Side-chain substitutions in a nanobody designed against ParE

The starting design was a 119-residue nanobody (VHH) modelled against the plasmid stabilization protein ParE from Bradyrhizobium. Residues are numbered sequentially along each chain, not by an antibody scheme. All structures and binding effects here were computed rather than measured.

Target sequence: MAERRWRVRLGAAAEVDFANILKWTTENFGTRLSRTYRDTLVQAIGELANGPDVVVSKTPDEIMAGLRTLHVARRGRRGSHFLMYRAAPNSTIEIVRILHDRIDLQRHVPSASDESAG

Starting nanobody: EVQLVESGGGVVQPGGSLRLSCAASGSTFNILFMAWYRQAPGKQRELVALIFQSGNTVSADSVKGRFTISRVNAKDTVYLQMNSLRPEDTALYYCYMLQLYGGGPGEYWGQGTLVTVSS

The predicted pose of the binder on its target:
Amino acid sequence: MAERRWRVRLGAAAEVDFANILKWTTENFGTRLSRTYRDTLVQAIGELANGPDVVVSKTPDEIMAGLRTLHVARRGRRGSHFLMYRAAPNSTIEIVRILHDRIDLQRHVPSASDESAG
Amino acid sequence: EVQLVESGGGVVQPGGSLRLSCAASGSTFNILFMAWYRQAPGKQRELVALIFQSGNTVSADSVKGRFTISRVNAKDTVYLQMNSLRPEDTALYYCYMLQLYGGGPGEYWGQGTLVTVSS
Repeated sequence: MAERRWRVRLGAAAEVDFANILKWTTENFGTRLSRTYRDTLVQAIGELANGPDVVVSKTPDEIMAGLRTLHVARRGRRGSHFLMYRAAPNSTIEIVRILHDRIDLQRHVPSASDESAG
Repeated sequence: EVQLVESGGGVVQPGGSLRLSCAASGSTFNILFMAWYRQAPGKQRELVALIFQSGNTVSADSVKGRFTISRVNAKDTVYLQMNSLRPEDTALYYCYMLQLYGGGPGEYWGQGTLVTVSS
């Protein structure tokens, strides 16, 4: 029937991240740009439906085992966030966090543990 | 194939209340969130409130404390309780659903229900 189908879901922390990003972009750039950025996030999330290995950025060495990242600036879209995700049983992709690429990198490059512990 | 049907709009005086509802029909799976947007004449469509699968909600600052989004878990129906209505809440209110499946994200919009707040 379907060749390869992955269910994609946001974990609770990723839902909060998503909402905070939209609120922040609305407050700082207005409704039009916030809606555009929402669509950019959604497009990246949708690409994971093809499986965990579709156009995967290399994981930083210090990320927890089994986690992967996908940057949202894809196919001509601009953005400053990564989707942090993992494969789960029953062909499911779970998005664990949506993190800003510049702030988190500069603050916690030696370890995702600062962000994970934090 | 998903259809969203809004209801509950109408004319109300300032300070009044309305409850909007949105029922989803058709094949739904992997819903990321459902939401209410609004568009006043001459303005951009803006997010009013959204609700995730977990039950987490977000509301625009302009309606915080006055509007509450909720969902009945047994069916794909969301509500927007609007209290302490003001003339600036006058708008066409749209239900929105975002779901994901193997072909990519699916966005669905209702046709809108008009809310008019006037004395």

The nanobody lay across a strand and neighbouring helices of ParE. In CDR1, Asn30 hydrogen-bonded to the backbone of target Val8, and Phe33 rested against target Phe18. In CDR2, Phe52 covered target Leu10, Glu15 and Phe18, while Ser54 and Asn56 hydrogen-bonded to that glutamate. In CDR3, Leu98 met target Val42, Leu100 met target Val8 and Ile45, and Glu107 sat near the like-charged target Asp39. Each step tested a substitution in the parent sequence, the best design up to that point.

In the first step, incorporating Phe52→Leu was predicted to reduce affinity. The CDR2 ring had spanned target Leu10, Glu15 and Phe18, whereas the leucine variant could not be placed reliably on the target. A branched aliphatic side chain may have been a poor replacement for that flat surface.

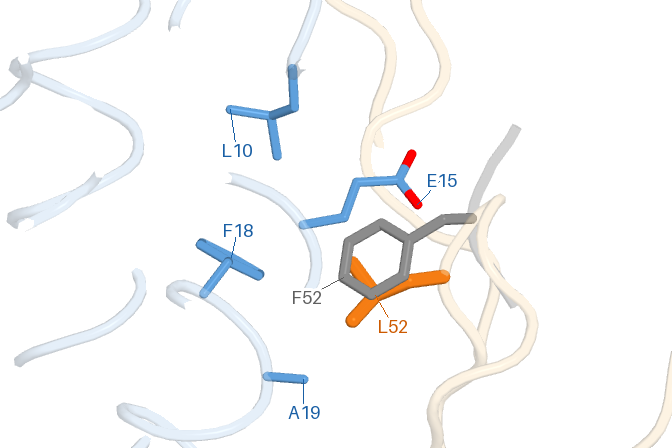
Phe52→Leu near target Leu10, Glu15, Phe18 and Ala19, with the old side chain gray, the new one orange and target residues blue. Each close-up shows one of several predicted models, with close polar atoms joined by dashes; the description keeps to bonds found in a majority of the models.

On computational assessment, Leu32→Phe in CDR1 seemed binding-neutral. Leucine had only grazed target Val8, Arg9, Leu10 and Ile45. Phenylalanine made firmer contact with Arg9, Leu10 and Ile45, and framework Gln44 gained a hydrogen bond to target Thr31. The site accommodated a larger nonpolar group without evident benefit, and the parent was kept.

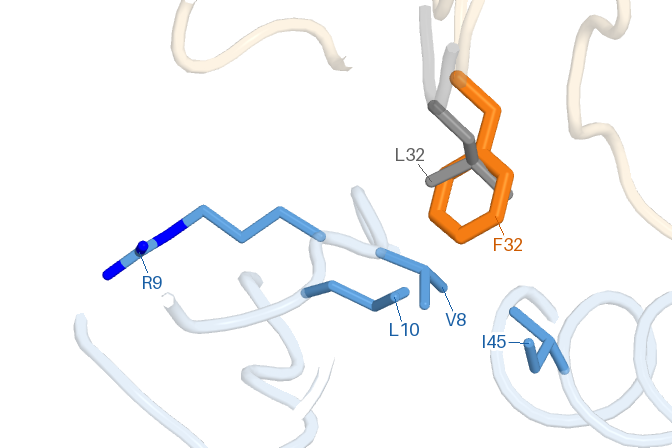
Leu32→Phe beside target Val8, Arg9, Leu10 and Ile45.

Leu32→Thr pushed predicted binding downward. Of leucine's light contacts, threonine retained only the one with target Leu10, and binder Phe52 also lost its packing against that residue. A shorter, more polar side chain probably left this nonpolar patch less well covered.

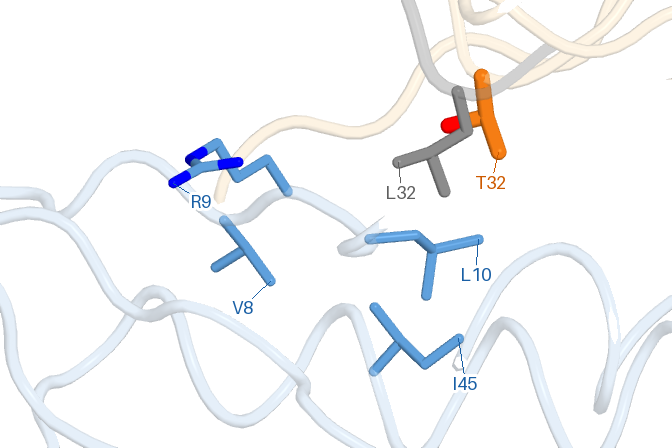
Leu32→Thr with target Val8, Arg9, Leu10 and Ile45.

With Phe52→Asn present, the binder's hold was expected to loosen greatly. The ring's contacts with target Leu10, Glu15 and Phe18 gave way to an uncertain binding mode. A polar amide plausibly suited the leucine and phenylalanine surfaces poorly, although no dependable structure showed this.

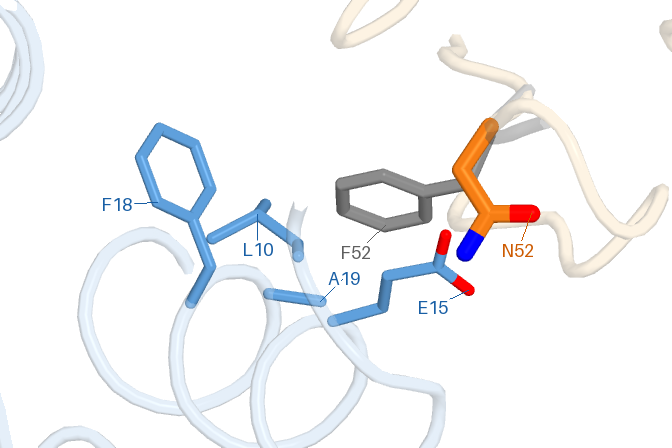
Phe52→Asn, laid onto the earlier design's pose, near target Leu10, Glu15, Phe18 and Ala19.

The Phe52→Gly variant was predicted to bind about as well as the parent sequence. Glycine kept only a faint contact with target Glu15. Binder Asn56 lost its hydrogen bond to Glu15, and Gln44 its contact with target Arg32. However, binder Leu50 reached target Ala19, and the backbones of binder Gln53 and Arg45 bonded to target Glu15 and Thr31, respectively. This rearrangement may have offset the missing ring. The substitution was not retained.

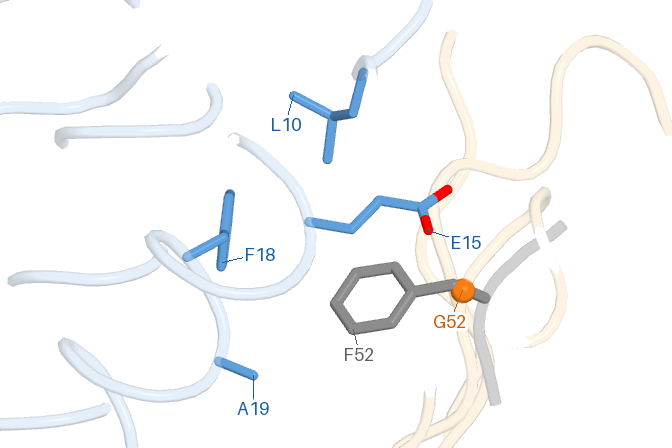
Phe52→Gly beside target Leu10, Glu15, Phe18 and Ala19.

Incorporating Phe52→His was predicted to reduce affinity sharply. No reliable arrangement of the complex emerged to replace the one in which phenylalanine covered target Leu10, Glu15 and Phe18. Histidine is also flat and aromatic, which suggested that a ring was insufficient here if it was polar.

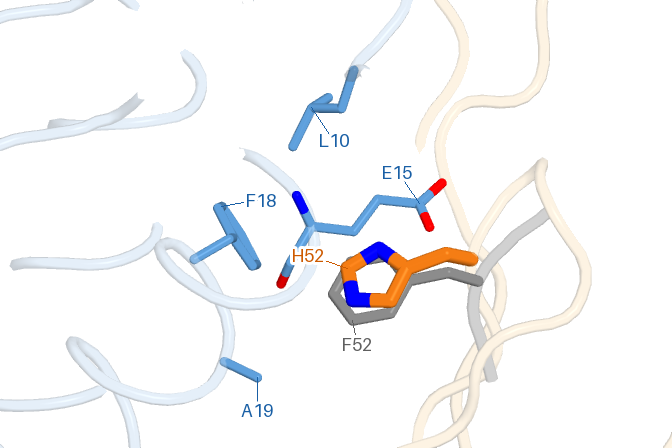
Phe52→His near target Leu10, Glu15, Phe18 and Ala19.

In the model, Phe33→Leu in CDR1 appeared to leave binding unchanged. Phenylalanine had lain against target Phe18, which leucine only brushed. That ring-to-ring contact seemed to contribute little, and the parent was kept.

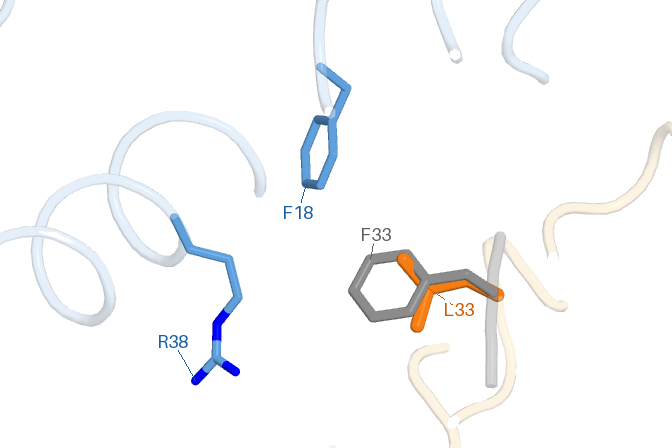
Phe33→Leu beside target Phe18 and Arg38.

Phe33→Tyr moved predicted binding upward. Tyrosine preserved the contact with target Phe18, while framework Gln44 lost its contact with target Arg32. The added hydroxyl formed no identified hydrogen bond, so the contacts did not explain the gain. This variant became the parent sequence.

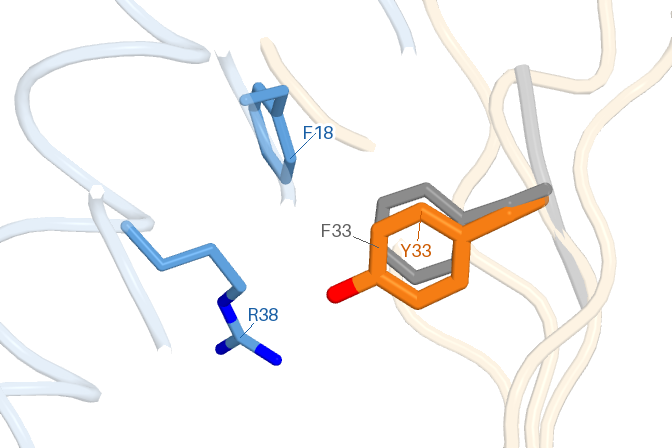
Phe33→Tyr beside target Phe18 and Arg38.

With Leu100→Ile in CDR3, the binder's hold was expected to tighten. Leucine had contacted target Val8 and Ile45, whereas isoleucine engaged only Ile45, and binder Phe52 lost its contact with target Leu10. Branching nearer the backbone may have suited the loop or the nonpolar site, but the contacts alone did not account for the improvement. Ile100 was carried forward with Tyr33.

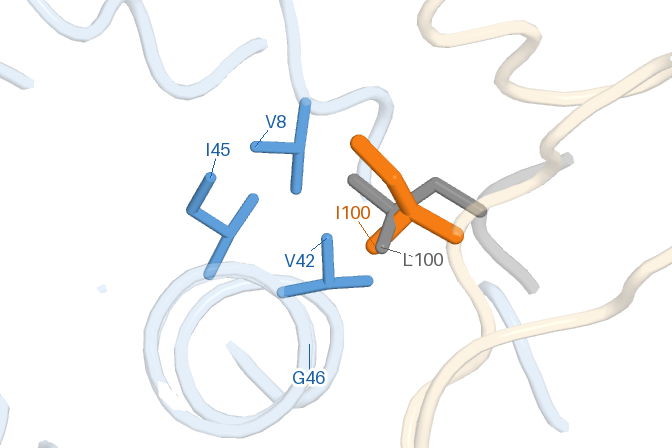
Leu100→Ile among target Val8, Val42, Ile45 and Gly46.

The Phe52→Lys variant was predicted to bind far less avidly than the parent sequence. The ring now lay along target Glu15, Phe18 and Ala19, and with lysine the complex could not be modelled with confidence. Although Glu15 offered an opposite charge, placing a charged group against the adjacent nonpolar surface was probably costly.

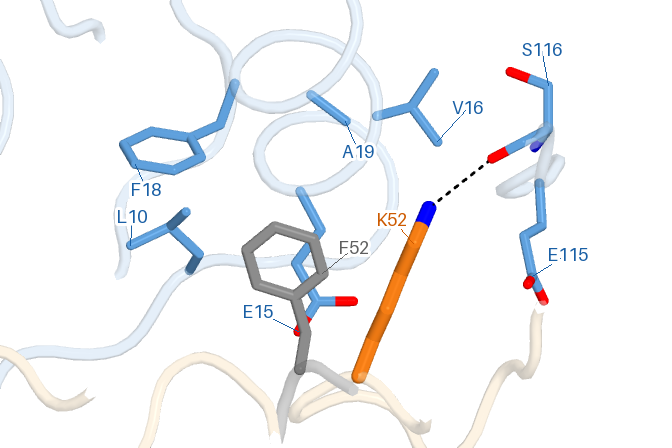
Phe52→Lys with nearby target residues including Leu10, Glu15, Phe18 and Ala19.

Incorporating Asn30→Tyr in CDR1 was not expected to alter affinity. Asparagine had hydrogen-bonded to the backbone of target Trp6 and Val8 and leaned against Arg7. Tyrosine reached farther along the strand, contacting Val8 and Arg9 and bonding to the Leu10 backbone. Binder Ile100 gained contact with target Val42, while binder Phe29 lost target Arg7. The exchange appeared to be even, and Asn30 stayed.

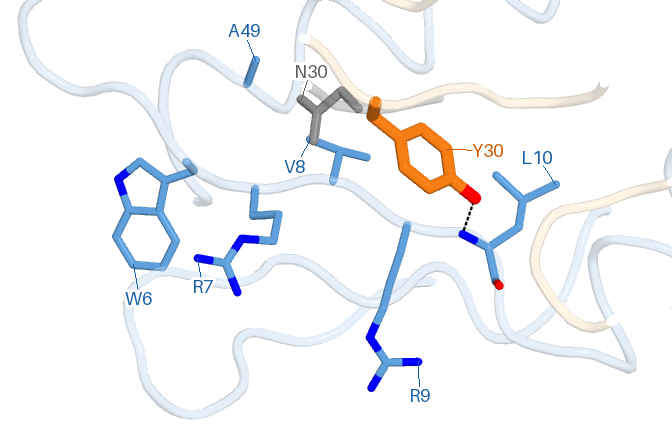
Asn30→Tyr along target Trp6, Arg7, Val8, Arg9 and Leu10.

By computation, Phe52→Met seemed to hurt binding. Methionine kept the contacts with target Glu15 and Phe18 but not Ala19, which binder Val58 took up. Its flexible nonpolar chain apparently reproduced only part of the ring's fit.

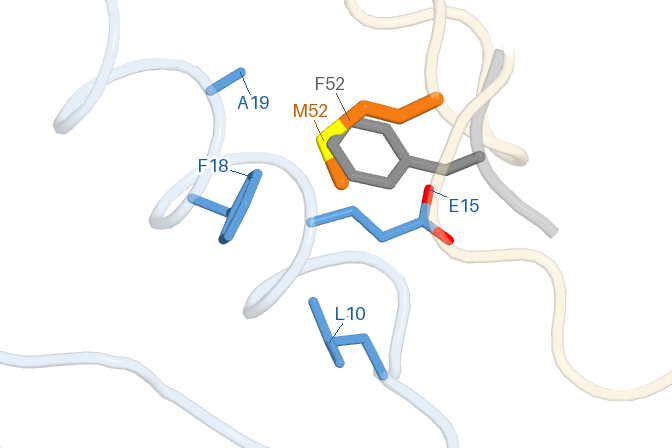
Phe52→Met beside target Leu10, Glu15, Phe18 and Ala19.

Tyr101→Arg in CDR3 raised predicted binding. Tyrosine had lightly touched target Gly46 and Ala49, and arginine only skimmed Gly46, forming no salt bridge. Binder Asn30 and Ile100 both gained packing against target Val8, while binder Phe29 lost target Arg7. The benefit may therefore have been indirect, through better seating on the strand. Arg101 joined Tyr33 and Ile100 in the parent sequence.

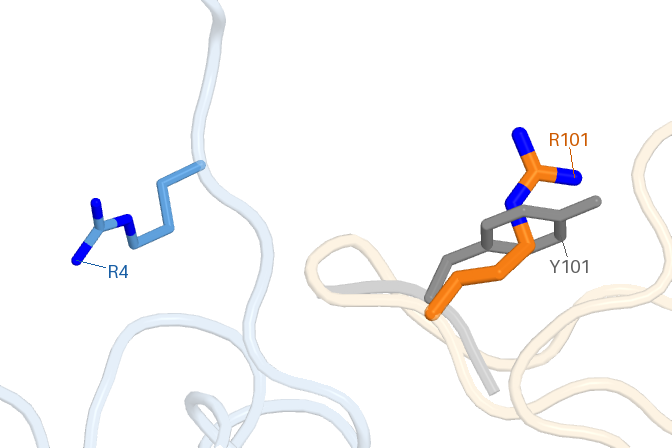
Tyr101→Arg with target Arg4.

With Gly103→Ser in CDR3, the binder's predicted grip held steady. Neither residue made a persistent target contact. Binder Ile100 lost target Val8, but binder Glu107 no longer sat close to the like-charged target Asp39, and these effects may have cancelled. Glycine was kept.

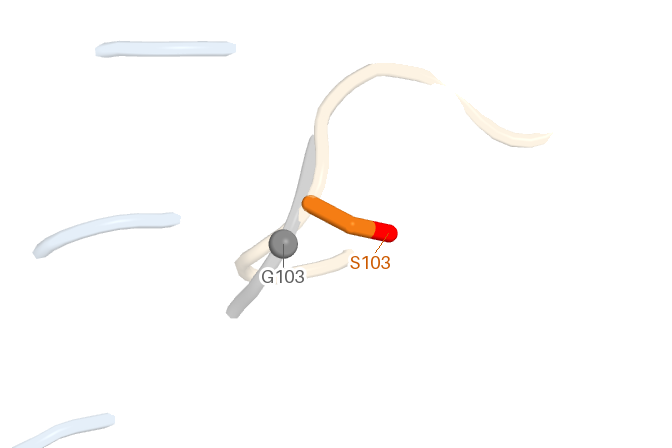
Gly103→Ser, with no target residue close enough to be drawn.

The Ile100→Lys variant was predicted to bind less avidly than the parent sequence. Lysine maintained contact with target Val8 and Ile45 and added a hydrogen bond to the Val8 backbone, and binder Tyr33 gained packing against target Phe18. However, binder Asn30 lost its own bond to that backbone and its packing with target Arg7 and Val8. Lysine may have competed with Asn30 while bringing a charge into a nonpolar site.

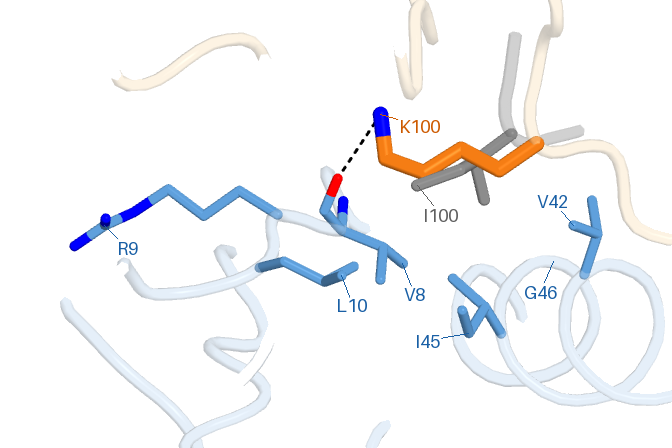
Ile100→Lys among target Val8, Leu10, Val42 and Ile45.

Incorporating Tyr33→His was predicted to leave affinity about the same. In this parent, tyrosine only grazed target Phe18 and Arg38, and histidine made no lasting contact. Binder Leu32 lost target Leu10, while the like-charge pairing of binder Glu107 with target Asp39 disappeared. Position 33 seemed peripheral by this stage, and Tyr33 remained.

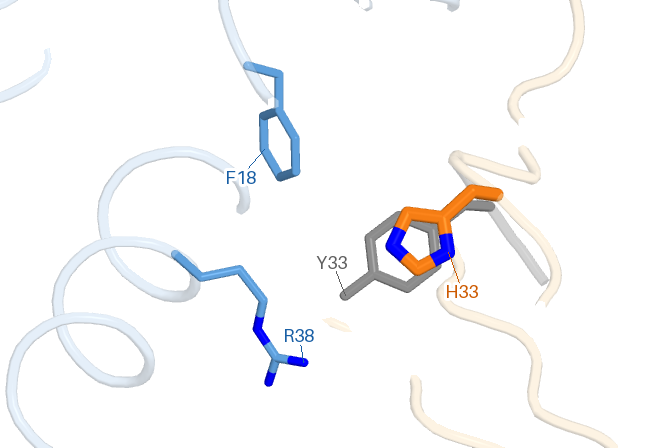
Tyr33→His near target Phe18 and Arg38.

In the calculations, Phe52→Thr appeared to hurt binding severely. Threonine contacted and hydrogen-bonded to target Glu15 but gave up Phe18 and Ala19. Binder Tyr33 gained packing against target Phe18, yet binder Asn30 lost its hold on target Arg7 and Val8. The new polar bond apparently could not compensate for these losses.

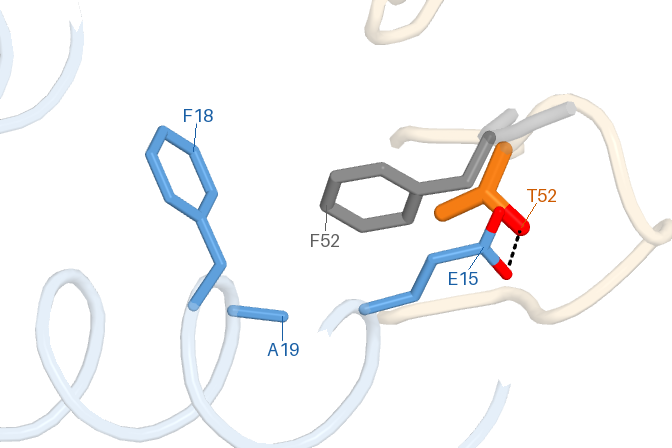
Phe52→Thr beside target Glu15, Phe18 and Ala19.

Leu32→Gln drove predicted binding far downward. Leucine by now nestled against target Leu10 and Phe18, whereas glutamine only brushed Val8, Arg9 and Leu10. Binder Asn30, Gln53 and Ser54 lost contacts with target Val8, Glu15 and Ala12, respectively, despite new packing by binder Phe29, Tyr33 and Val58. As with threonine, a polar group seemed ill suited to this patch, and leucine was kept.

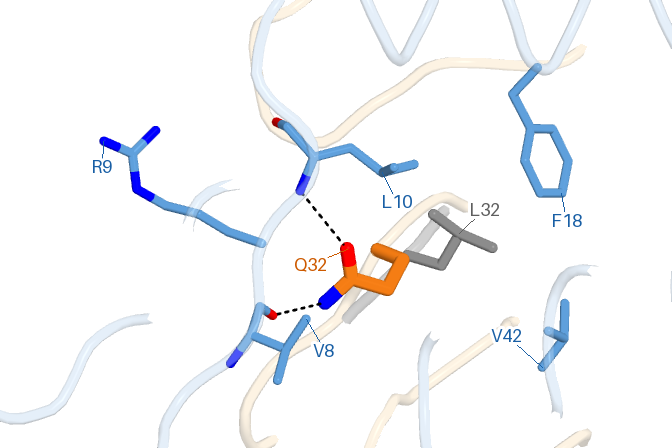
Leu32→Gln with target Val8, Arg9, Leu10, Phe18 and Val42.

The best design overall carried Phe33→Tyr + Leu100→Ile + Tyr101→Arg. It was predicted to bind far better than the starting design, with a confidently modelled interface.

Final nanobody: EVQLVESGGGVVQPGGSLRLSCAASGSTFNILYMAWYRQAPGKQRELVALIFQSGNTVSADSVKGRFTISRVNAKDTVYLQMNSLRPEDTALYYCYMLQIRGGGPGEYWGQGTLVTVSS

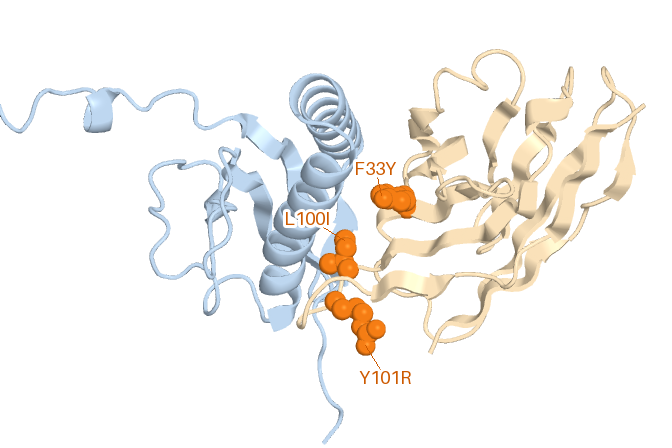
The final complex, with the target pale blue, the binder pale orange and side chains that differ from the start as orange spheres.

Overall, the predictions favored nonpolar coverage of ParE's strand and helices, bordered by hydrogen bonds. Binder position 52, over target Glu15, Phe18 and Ala19, did best with phenylalanine, which only glycine matched, apparently through rearrangement. Position 32, by target Leu10 and Phe18, favored leucine or phenylalanine. Position 100, by target Val8 and Ile45, favored isoleucine over leucine or lysine. Position 30 accepted either asparagine or tyrosine, each able to bond to the strand backbone. Tyr33 and Arg101 improved predicted binding with little direct contact in the final design, and histidine served about as well at position 33.

In the final model, binder Gln53, Ser54 and Asn56 hydrogen-bonded to target Glu15, and binder Pro105 covered target Val42. Target Arg38 was met by a hydrogen bond from binder Tyr96, packing from Leu98 and a salt bridge from Glu107, which remained near the like-charged target Asp39. None of these binder positions was varied. The predictions argued against aliphatic replacements at position 52 and, above all, against polar or charged side chains at positions 32, 52 and 100, even where they added a hydrogen bond.